The target was a bacterial thioredoxin-like fold domain-containing protein.

Target sequence: MSSNNKSLDDYEVTMLVLDGCGHCADAKEKLKDRIASGKIKIGNLSNDESARKLAALHNVKGAPTLILKDKTTNFTEACNISPDGKRAVCKHNKVDL

Starting minibinder sequence: MFRFPSEEEAAEFVARMERLMRENGFGEEDLARFRREANRNPERVFEVFLKWYGRIEERRAAAA

This is the structural model for those sequences.
Amino acid sequence: MSSNNKSLDDYEVTMLVLDGCGHCADAKEKLKDRIASGKIKIGNLSNDESARKLAALHNVKGAPTLILKDKTTNFTEACNISPDGKRAVCKHNKVDL
Amino acid sequence: MFRFPSEEEAAEFVARMERLMRENGFGEEDLARFRREANRNPERVFEVFLKWYGRIEERRAAAA
Repeated sequence: MSSNNKSLDDYEVTMLVLDGCGHCADAKEKLKDRIASGKIKIGNLSNDESARKLAALHNVKGAPTLILKDKTTNFTEACNISPDGKRAVCKHNKVDL
Repeated sequence: MFRFPSEEEAAEFVARMERLMRENGFGEEDLARFRREANRNPERVFEVFLKWYGRIEERRAAAA
């Protein structure tokens, strides 16, 4: 119906995390079904150079952070996870998780 | 923005990095530099951690 109403499946999603990060553990638990299904991939900043490069490219200043890449346009931005874990809140988008 | 929620949790992050640095051959001068960088500007602590994780990986690659 509405072609402008995007959902999580319209994005490639990476959660950037750090080892020992309590907020990262919370986010992983709240989003465990999305992670298990592969809808959210984990990028570990502690041991993965590709994850660190992605963080640098998007000026990521904390963890956890979601990187959302629009599958159609390739537009990519860093997003915060809402406190309840139900939304990605970005500069240009807000997406239900 | 993500921040350490307590002094104790922040200390745990610092101790973890120091242990990893020692395990990977960094000396006390390097640890002192890490601590100084982490304390110099609290809003850049995240970048400092990412920098030192990268240096650990470089050291591991050089030892291979």

All structures and binding effects described here were predicted by computation, and none was measured in an experiment.

The first candidate combined M1N and E57D, and the modelled interaction became much stronger. Met1, at the binder's N-terminus, had only grazed the target's Lys61 and Gly62, and Asn1 made no persistent contact. On the binder's third helix, Asp57 did what Glu57 had done, resting against the target's Asn47 and forming a salt bridge with Arg52. A shorter acid may hold that bridge with less loss of freedom, but the contacts did not explain so large a gain, and neither substitution could be credited alone. This candidate became the reference.

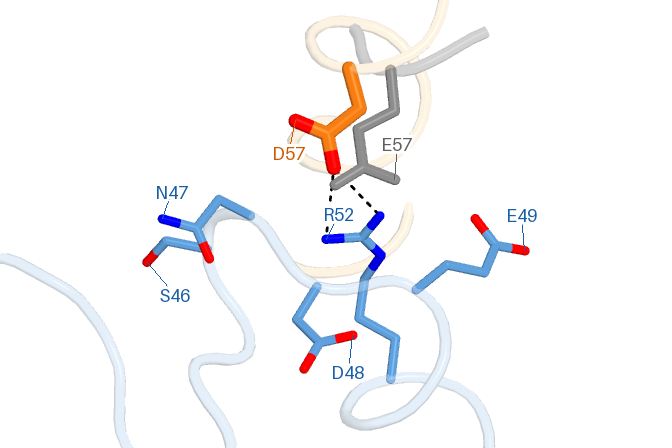
E57D beside target residues Ser46, Asn47, Glu49 and Arg52, with the old side chain gray, the new one orange and the target's residues blue. Each close-up shows one of several predicted models, with close polar atoms joined by dashes; the discussion ignores those that don't recur across predictions.

F46Y gave a much poorer predicted binder. Phe46, on the binder's third helix, had nestled among the target's Leu18, Leu45, Val60, Lys61 and Gly62. With tyrosine there, the binder could no longer be placed reliably. The only difference was a hydroxyl, which suggested that this largely nonpolar pocket lacked either room for it or a hydrogen-bond partner. The reference was kept.

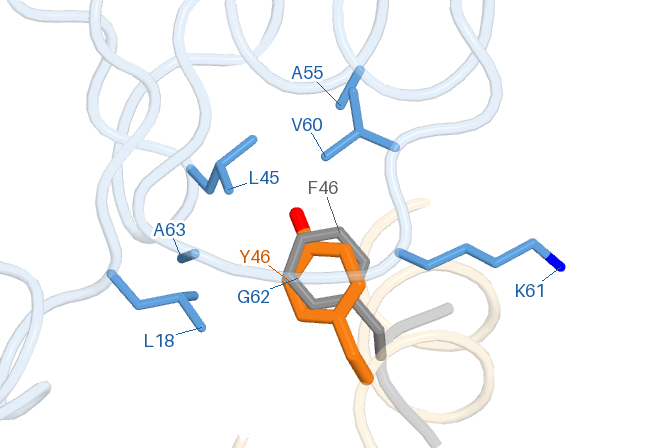
F46Y among the target's Leu18, Leu45, Val60, Lys61 and Gly62.

With R16A and F46L together, the modelled interaction weakened sharply. Arg16, on the binder's first helix, had been at the fringe of the target's Asp19 and Gly20, whereas Phe46 had been well embedded. The candidate had no dependable binding position. Replacing the broad ring with a smaller, branched side chain seemed the likelier cause, though this pair could not establish that. Both were dropped.

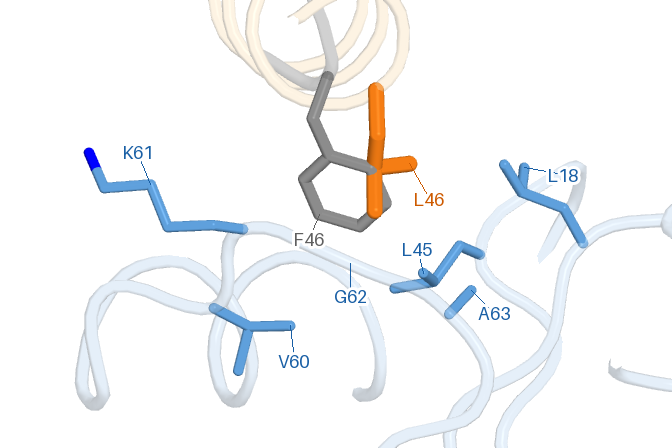
F46L with target residues Leu18, Leu45 and Val60 through Ala63.

Pairing R16T with E47R also produced a far poorer predicted binder. Thr16 lost the arginine's faint contact with the target. On the binder's third helix, Glu47 had formed a salt bridge with the target's Lys61, while Arg47 merely brushed the target's Asn59. Reversing the charge next to a lysine was a plausible cause, although its effect was not separated from that of R16T. The reference stood.

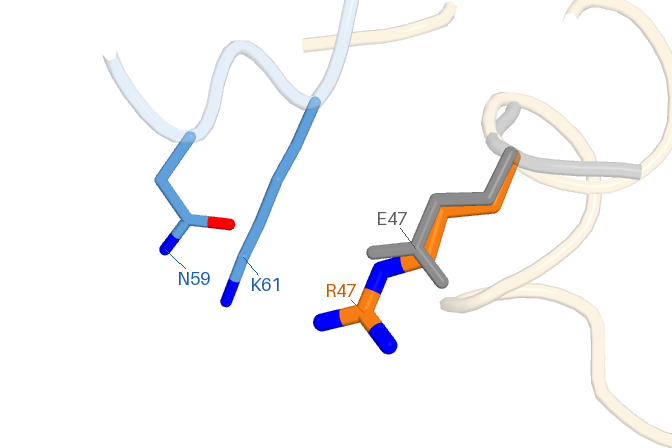
E47R near the target's Asn59 and Lys61.

F4L with D57S made the modelled interaction much weaker. Phe4, in the binder's N-terminal loop, had leaned on the target's Leu18, and Leu4 did not hold that contact. Ser57 hydrogen-bonded to the target's Arg52, but the salt bridge and the contact with Asn47 were gone. The binder's Phe2 gained a contact with the target's Gly62, which apparently did not make up for losing both a hydrophobic contact and a charge pair. Neither substitution was retained.

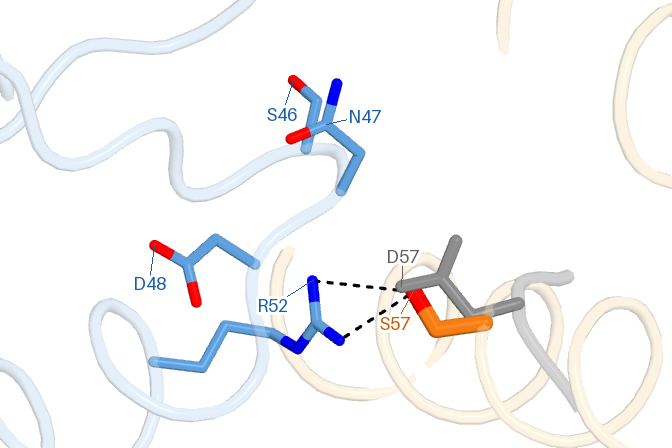
D57S with the target's Ser46, Asn47, Asp48 and Arg52.

F2N on its own left predicted binding essentially unchanged. The binder's Phe2 had skimmed the target's His23, Ala63, Ile81 and Ser82. Asn2 settled against the target's Gly62, made a backbone-to-backbone hydrogen bond with Ala63, and hydrogen-bonded to the strand residues Thr65 and Asn80. These bonds brought no net benefit, perhaps because polar groups must give up bonds to water to form them. The reference kept Phe2.

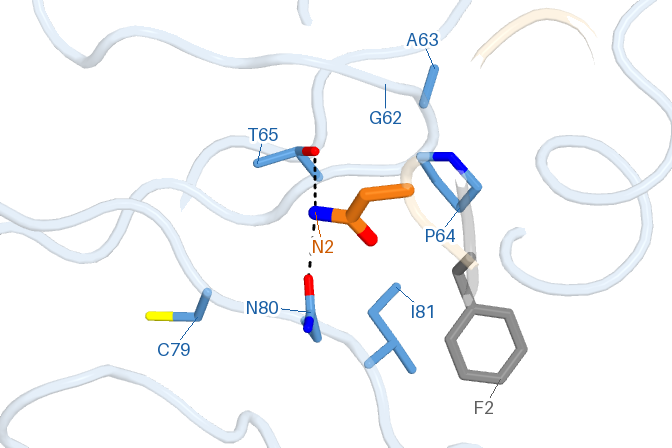
F2N alongside the target's Gly62, Ala63, Pro64, Thr65 and Asn80.

The candidate carrying F4N and L50E was a far poorer predicted binder. The binder's Phe4 had covered the target's Leu18, and Leu50, on the third helix, had covered the target's Leu45. Afterwards no trustworthy arrangement of the complex emerged. Both substitutions put polar groups where leucines had been shielded from water, so either could have been responsible, and both were discarded.

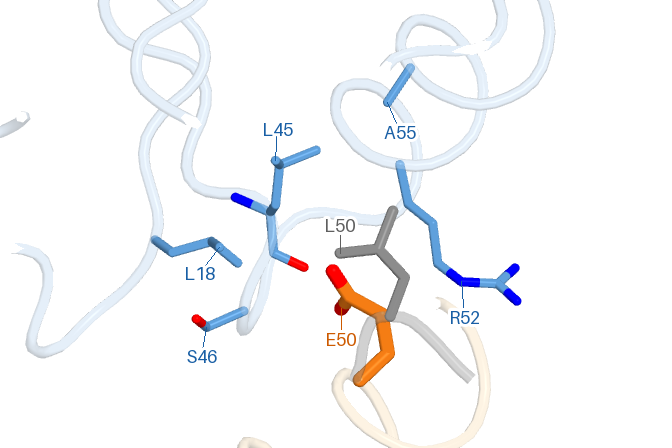
L50E with target residues Leu18, Leu45, Arg52 and Ala55.

F13Y and F46I together weakened the modelled interaction greatly. On the binder's first helix, Phe13 had lain over the target's Gly20 and Cys21. Tyr13 lay over Asp19 and Gly20 instead, with a hydrogen bond to the Gly20 backbone. Ile46 still reached the target's Leu18, Lys61 and Gly62 and added Ala63, but lost Leu45 and Val60.

The whole binder also shifted. Its Glu47 pressed against the target's Lys61, its Tyr53 left the target's Leu18, and its Asp57 moved from the target's Asn47 to the like-charged Glu49. A poorly filled pocket and charge repulsion could have outweighed the new hydrogen bond. The reference was unchanged.

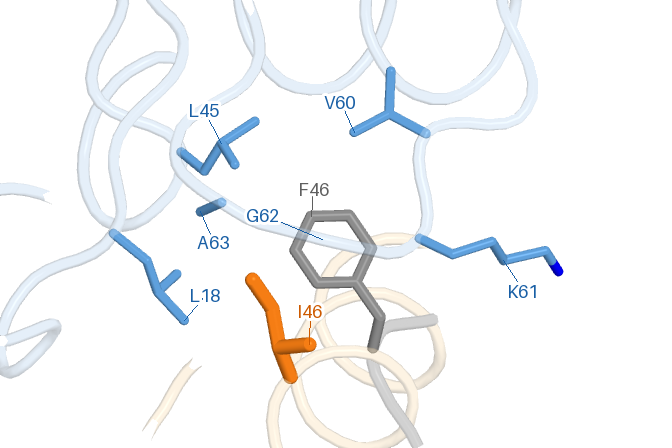
F46I among the target's Leu18, Leu45 and Val60 through Ala63.

Combining R16T with L50I led to a much poorer predicted binder. Thr16 again made no lasting contact, while Ile50 kept the target's Leu45 and also reached Arg52. Elsewhere, the binder's Phe2 and Phe46 picked up the target's Gly62 and Ala63, respectively, and Asp57 lost its contact with the target's Asn47. These small rearrangements offered no clear account of so large a decline. The pair was set aside.

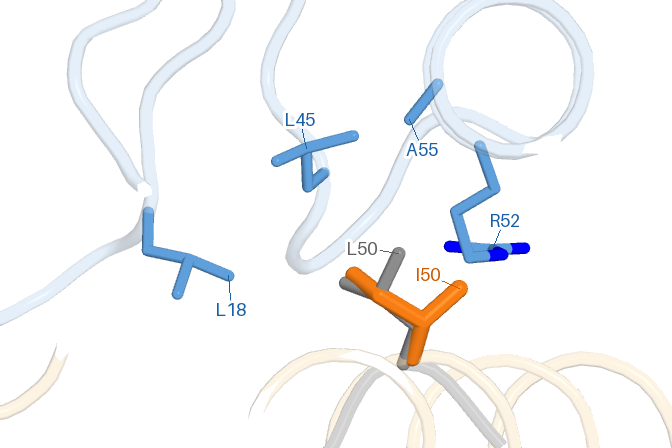
L50I near the target's Leu18, Leu45, Arg52 and Ala55.

Under F46V and L50E, the modelled interaction was far weaker. The binder's Phe46 and Leu50, a helical turn apart, had both touched the target's Leu45, and without them the binding position became uncertain. Valine probably left much of the pocket empty, while glutamate brought a charge to its hydrophobic edge. Neither was carried forward.

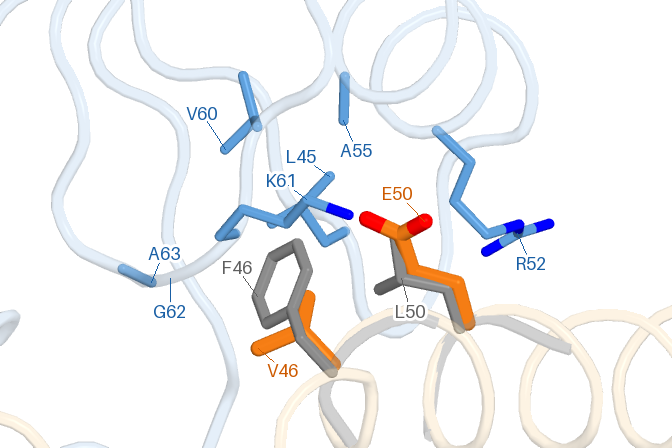
F46V and L50E, with the variant laid onto the earlier design's pose, near the target's Leu45, Arg52, Val60 and Lys61.

The single substitution F4M yielded a poorer predicted binder. Met4 did not maintain the phenylalanine's contact with the target's Leu18. The binder's Arg16 came to rest on the target's Asp19, while Asp57 slipped away from the target's Asn47. Methionine is hydrophobic but flexible, so the result suggested that this loop position benefited from a broad, rigid ring. Phe4 stayed.

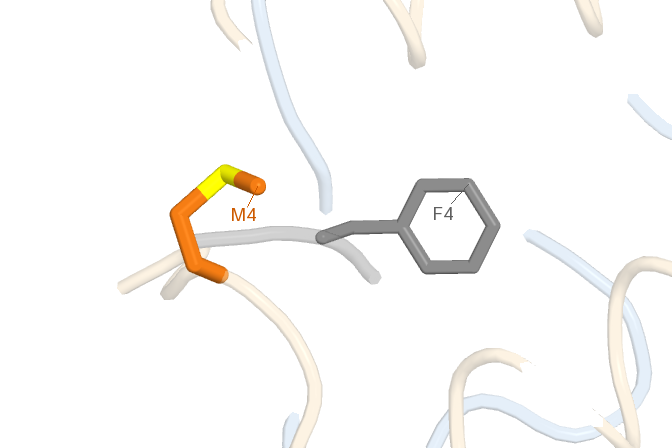
F4M, with the old binder laid onto the new pose and no target residue close enough to be drawn.

Tested alone, L50I weakened the modelled interaction. Ile50 touched the target's Leu45, as leucine had, and Arg52 as well, so lost contacts were not the explanation. Isoleucine branches close to the backbone and may have suited the helix or the local packing less well. The decline was smaller than when R16T accompanied it, hinting that the binder's Arg16 mattered despite its faint contacts. Leu50 was retained.

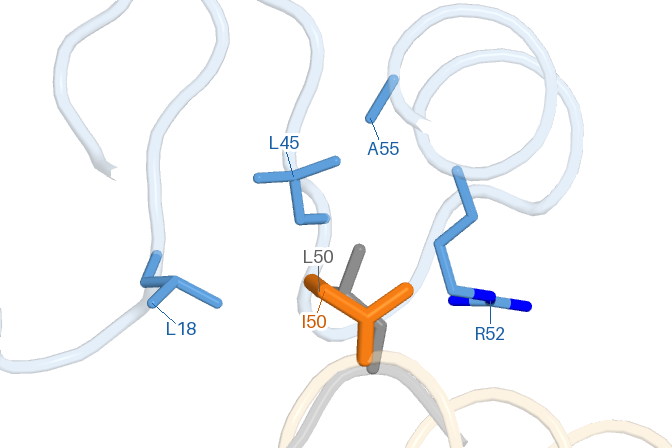
L50I with target residues Leu18, Leu45, Arg52 and Ala55.

F2N combined with E47D made a better predicted binder. In place of the phenylalanine's glancing contacts, Asn2 hydrogen-bonded to the target's Pro64 backbone and to Asn80. Asp47 preserved the salt bridge with the target's Lys61 on a shorter side chain. Since F2N alone had been neutral, the gain presumably came from E47D or from the two acting together, but E47D was not tested separately. This candidate became the new reference.

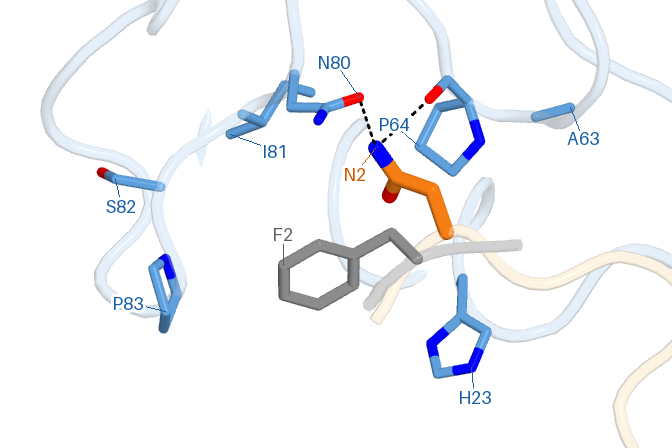
F2N near the target's His23, Ala63, Pro64 and Asn80.

With F13L and Y53F, the modelled interaction became much weaker. Leu13 kept the target's Gly20 but lost Cys21. Phe53, on the binder's third helix, touched the same target residues as the tyrosine had: Leu18, Ser46 and Arg52. The binder's Asn2 also lost its hydrogen bond to the target's Pro64 backbone. The tyrosine hydroxyl may have suited the partly polar surroundings, but the contacts did not reveal which substitution was costly. Both were left behind.

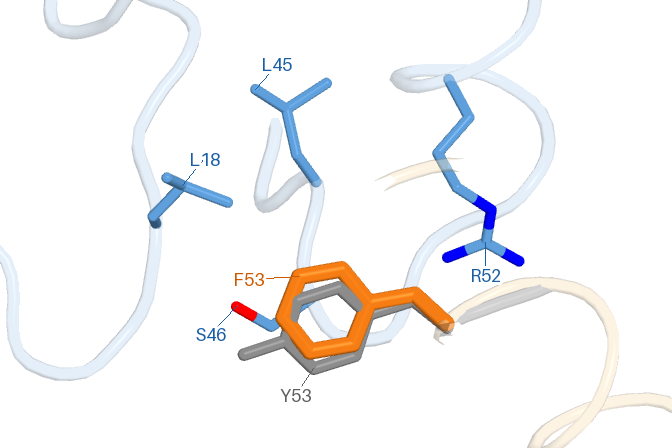
Y53F beside the target's Leu18, Leu45, Ser46 and Arg52.

A far poorer predicted binder resulted from E9D with L50R. Glu9, on the binder's first helix, had hydrogen-bonded to the backbone of the target's Gly22, and Leu50 had sat against the target's Leu45 and Arg52. The candidate could not be positioned with any certainty. Aspartate may have been too short to reach the backbone, and Arg50 would have put a positive charge beside both a leucine and another arginine. The reference remained in place.

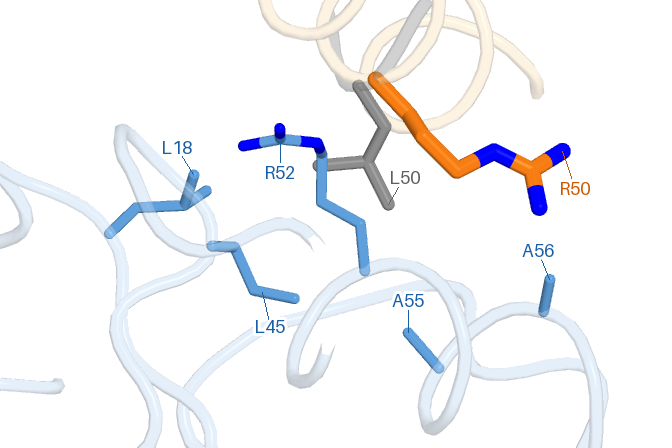
L50R, with the variant laid onto the earlier design's pose, near the target's Leu18, Leu45 and Arg52.

R16T together with F46L greatly weakened the modelled interaction. The binder gave up both the light touch of Arg16 on the target's Asp19 and Gly20 and the ring that had filled the pocket by Leu18 and Leu45, and no reliable complex was obtained. This echoed the R16A and F46L pair, again without separating the two positions. Neither was adopted.

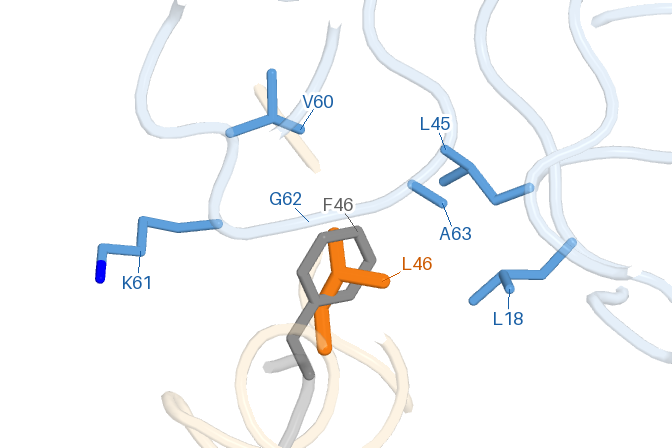
F46L among target residues Leu18, Leu45, Val60, Lys61 and Gly62.

F13A strengthened the modelled interaction. The binder's Phe13 had rested on the target's Gly20 and Cys21, and Ala13 made no sustained contact at all. However, the binder's Phe4 now reached the target's Cys21, and Asn2 lay against the target's Ala63. Removing the bulky ring may have let the N-terminal loop sit closer, and alanine also favors a helix. The candidate was taken as the new reference.

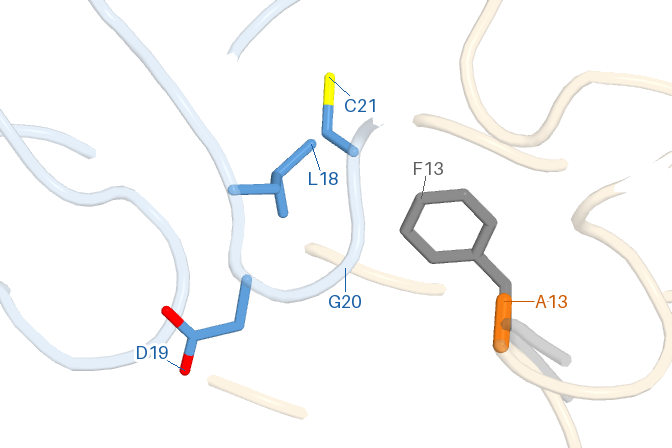
F13A near the target's Leu18, Asp19, Gly20 and Cys21.

L50F with D57N gave a much poorer predicted binder. Leu50 had fitted against the target's Leu45, and Asp57 had touched the target's Asn47 and paired with Arg52. With both replaced, the binder's placement was unresolved. The larger ring may have crowded the interface, and a neutral amide could not form the salt bridge. The reference kept both of its residues.

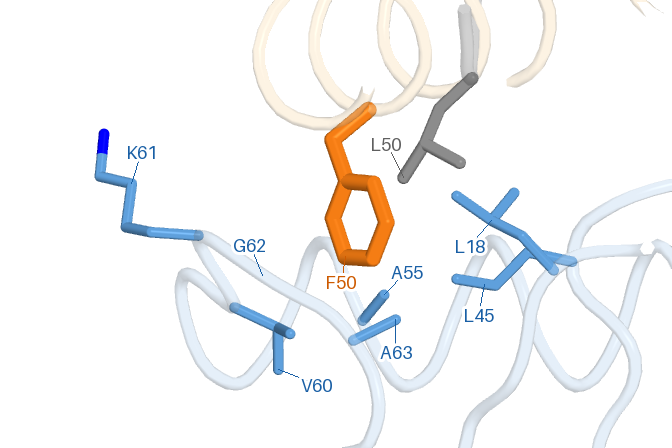
L50F with the target's Leu18, Leu45, Ala55 and Val60.

F46L by itself made the modelled interaction far weaker. Without the phenylalanine among the target's Leu18, Leu45, Val60, Lys61 and Gly62, no credible bound arrangement was found. This substitution was therefore damaging even with the binder's Arg16 intact, suggesting that the pocket depended on the ring's size and shape as well as its hydrophobicity. It was not kept.

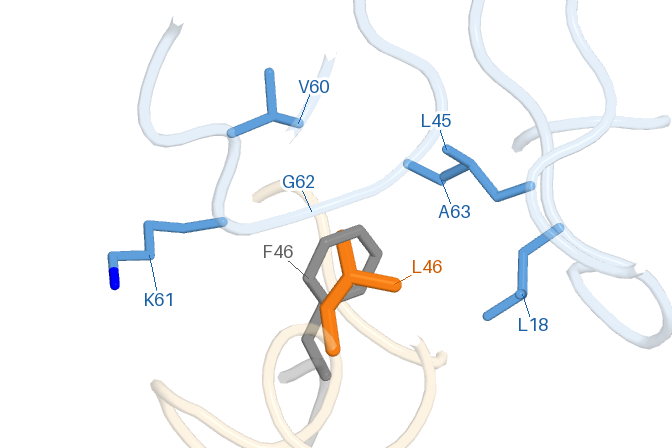
F46L in the site formed by the target's Leu18, Leu45 and Val60 through Ala63.

The best design was the reference established by F13A. It carried M1N, F2N, F13A, E47D and E57D, had a confidently modelled interface, and was a much better predicted binder than the starting design.

Final sequence: NNRFPSEEEAAEAVARMERLMRENGFGEEDLARFRREANRNPERVFDVFLKWYGRIDERRAAAA

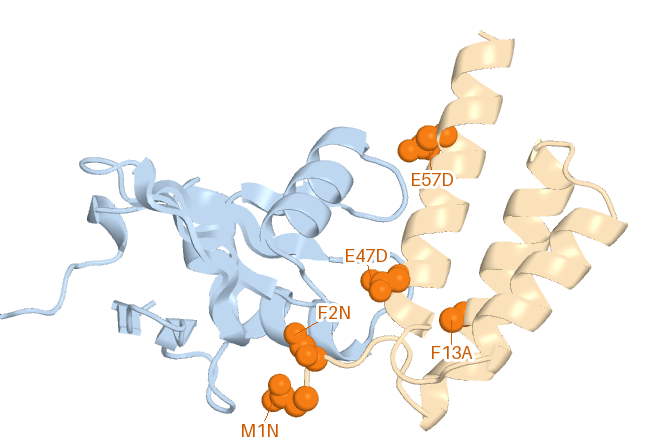
The whole final complex, with the target pale blue, the binder pale orange and the side chains that differ from the start shown as orange spheres.

Against this target, the predictions favored a hydrophobic center built around the binder's Phe46, in the pocket of the target's Leu18, Leu45, Val60, Lys61 and Gly62. Around it they favored Leu50 against the target's Leu45, Phe4 against Leu18 and Cys21, and Tyr53 against Leu18 and Ser46, although Tyr53 was never changed alone. Short acids at binder positions 47 and 57 paired with the target's Lys61 and Arg52, but the advantage of aspartate over glutamate was seen only alongside other substitutions.

At the edges, the best design used Glu9 to hydrogen-bond to the target's Gly22 backbone, Arg16 to rest on Asp19, and Asn2 to bond with Ala63, Pro64 and Thr65. Binder position 13 did best with a small alanine, even at the price of its own contacts. The predictions argued against an added hydroxyl or an aliphatic side chain at position 46, isoleucine at 50, and giving up the ring at 4. With less certainty, because those substitutions came in pairs, they also disfavored charge or extra bulk at 50 and losing the negative charge at 47 or 57.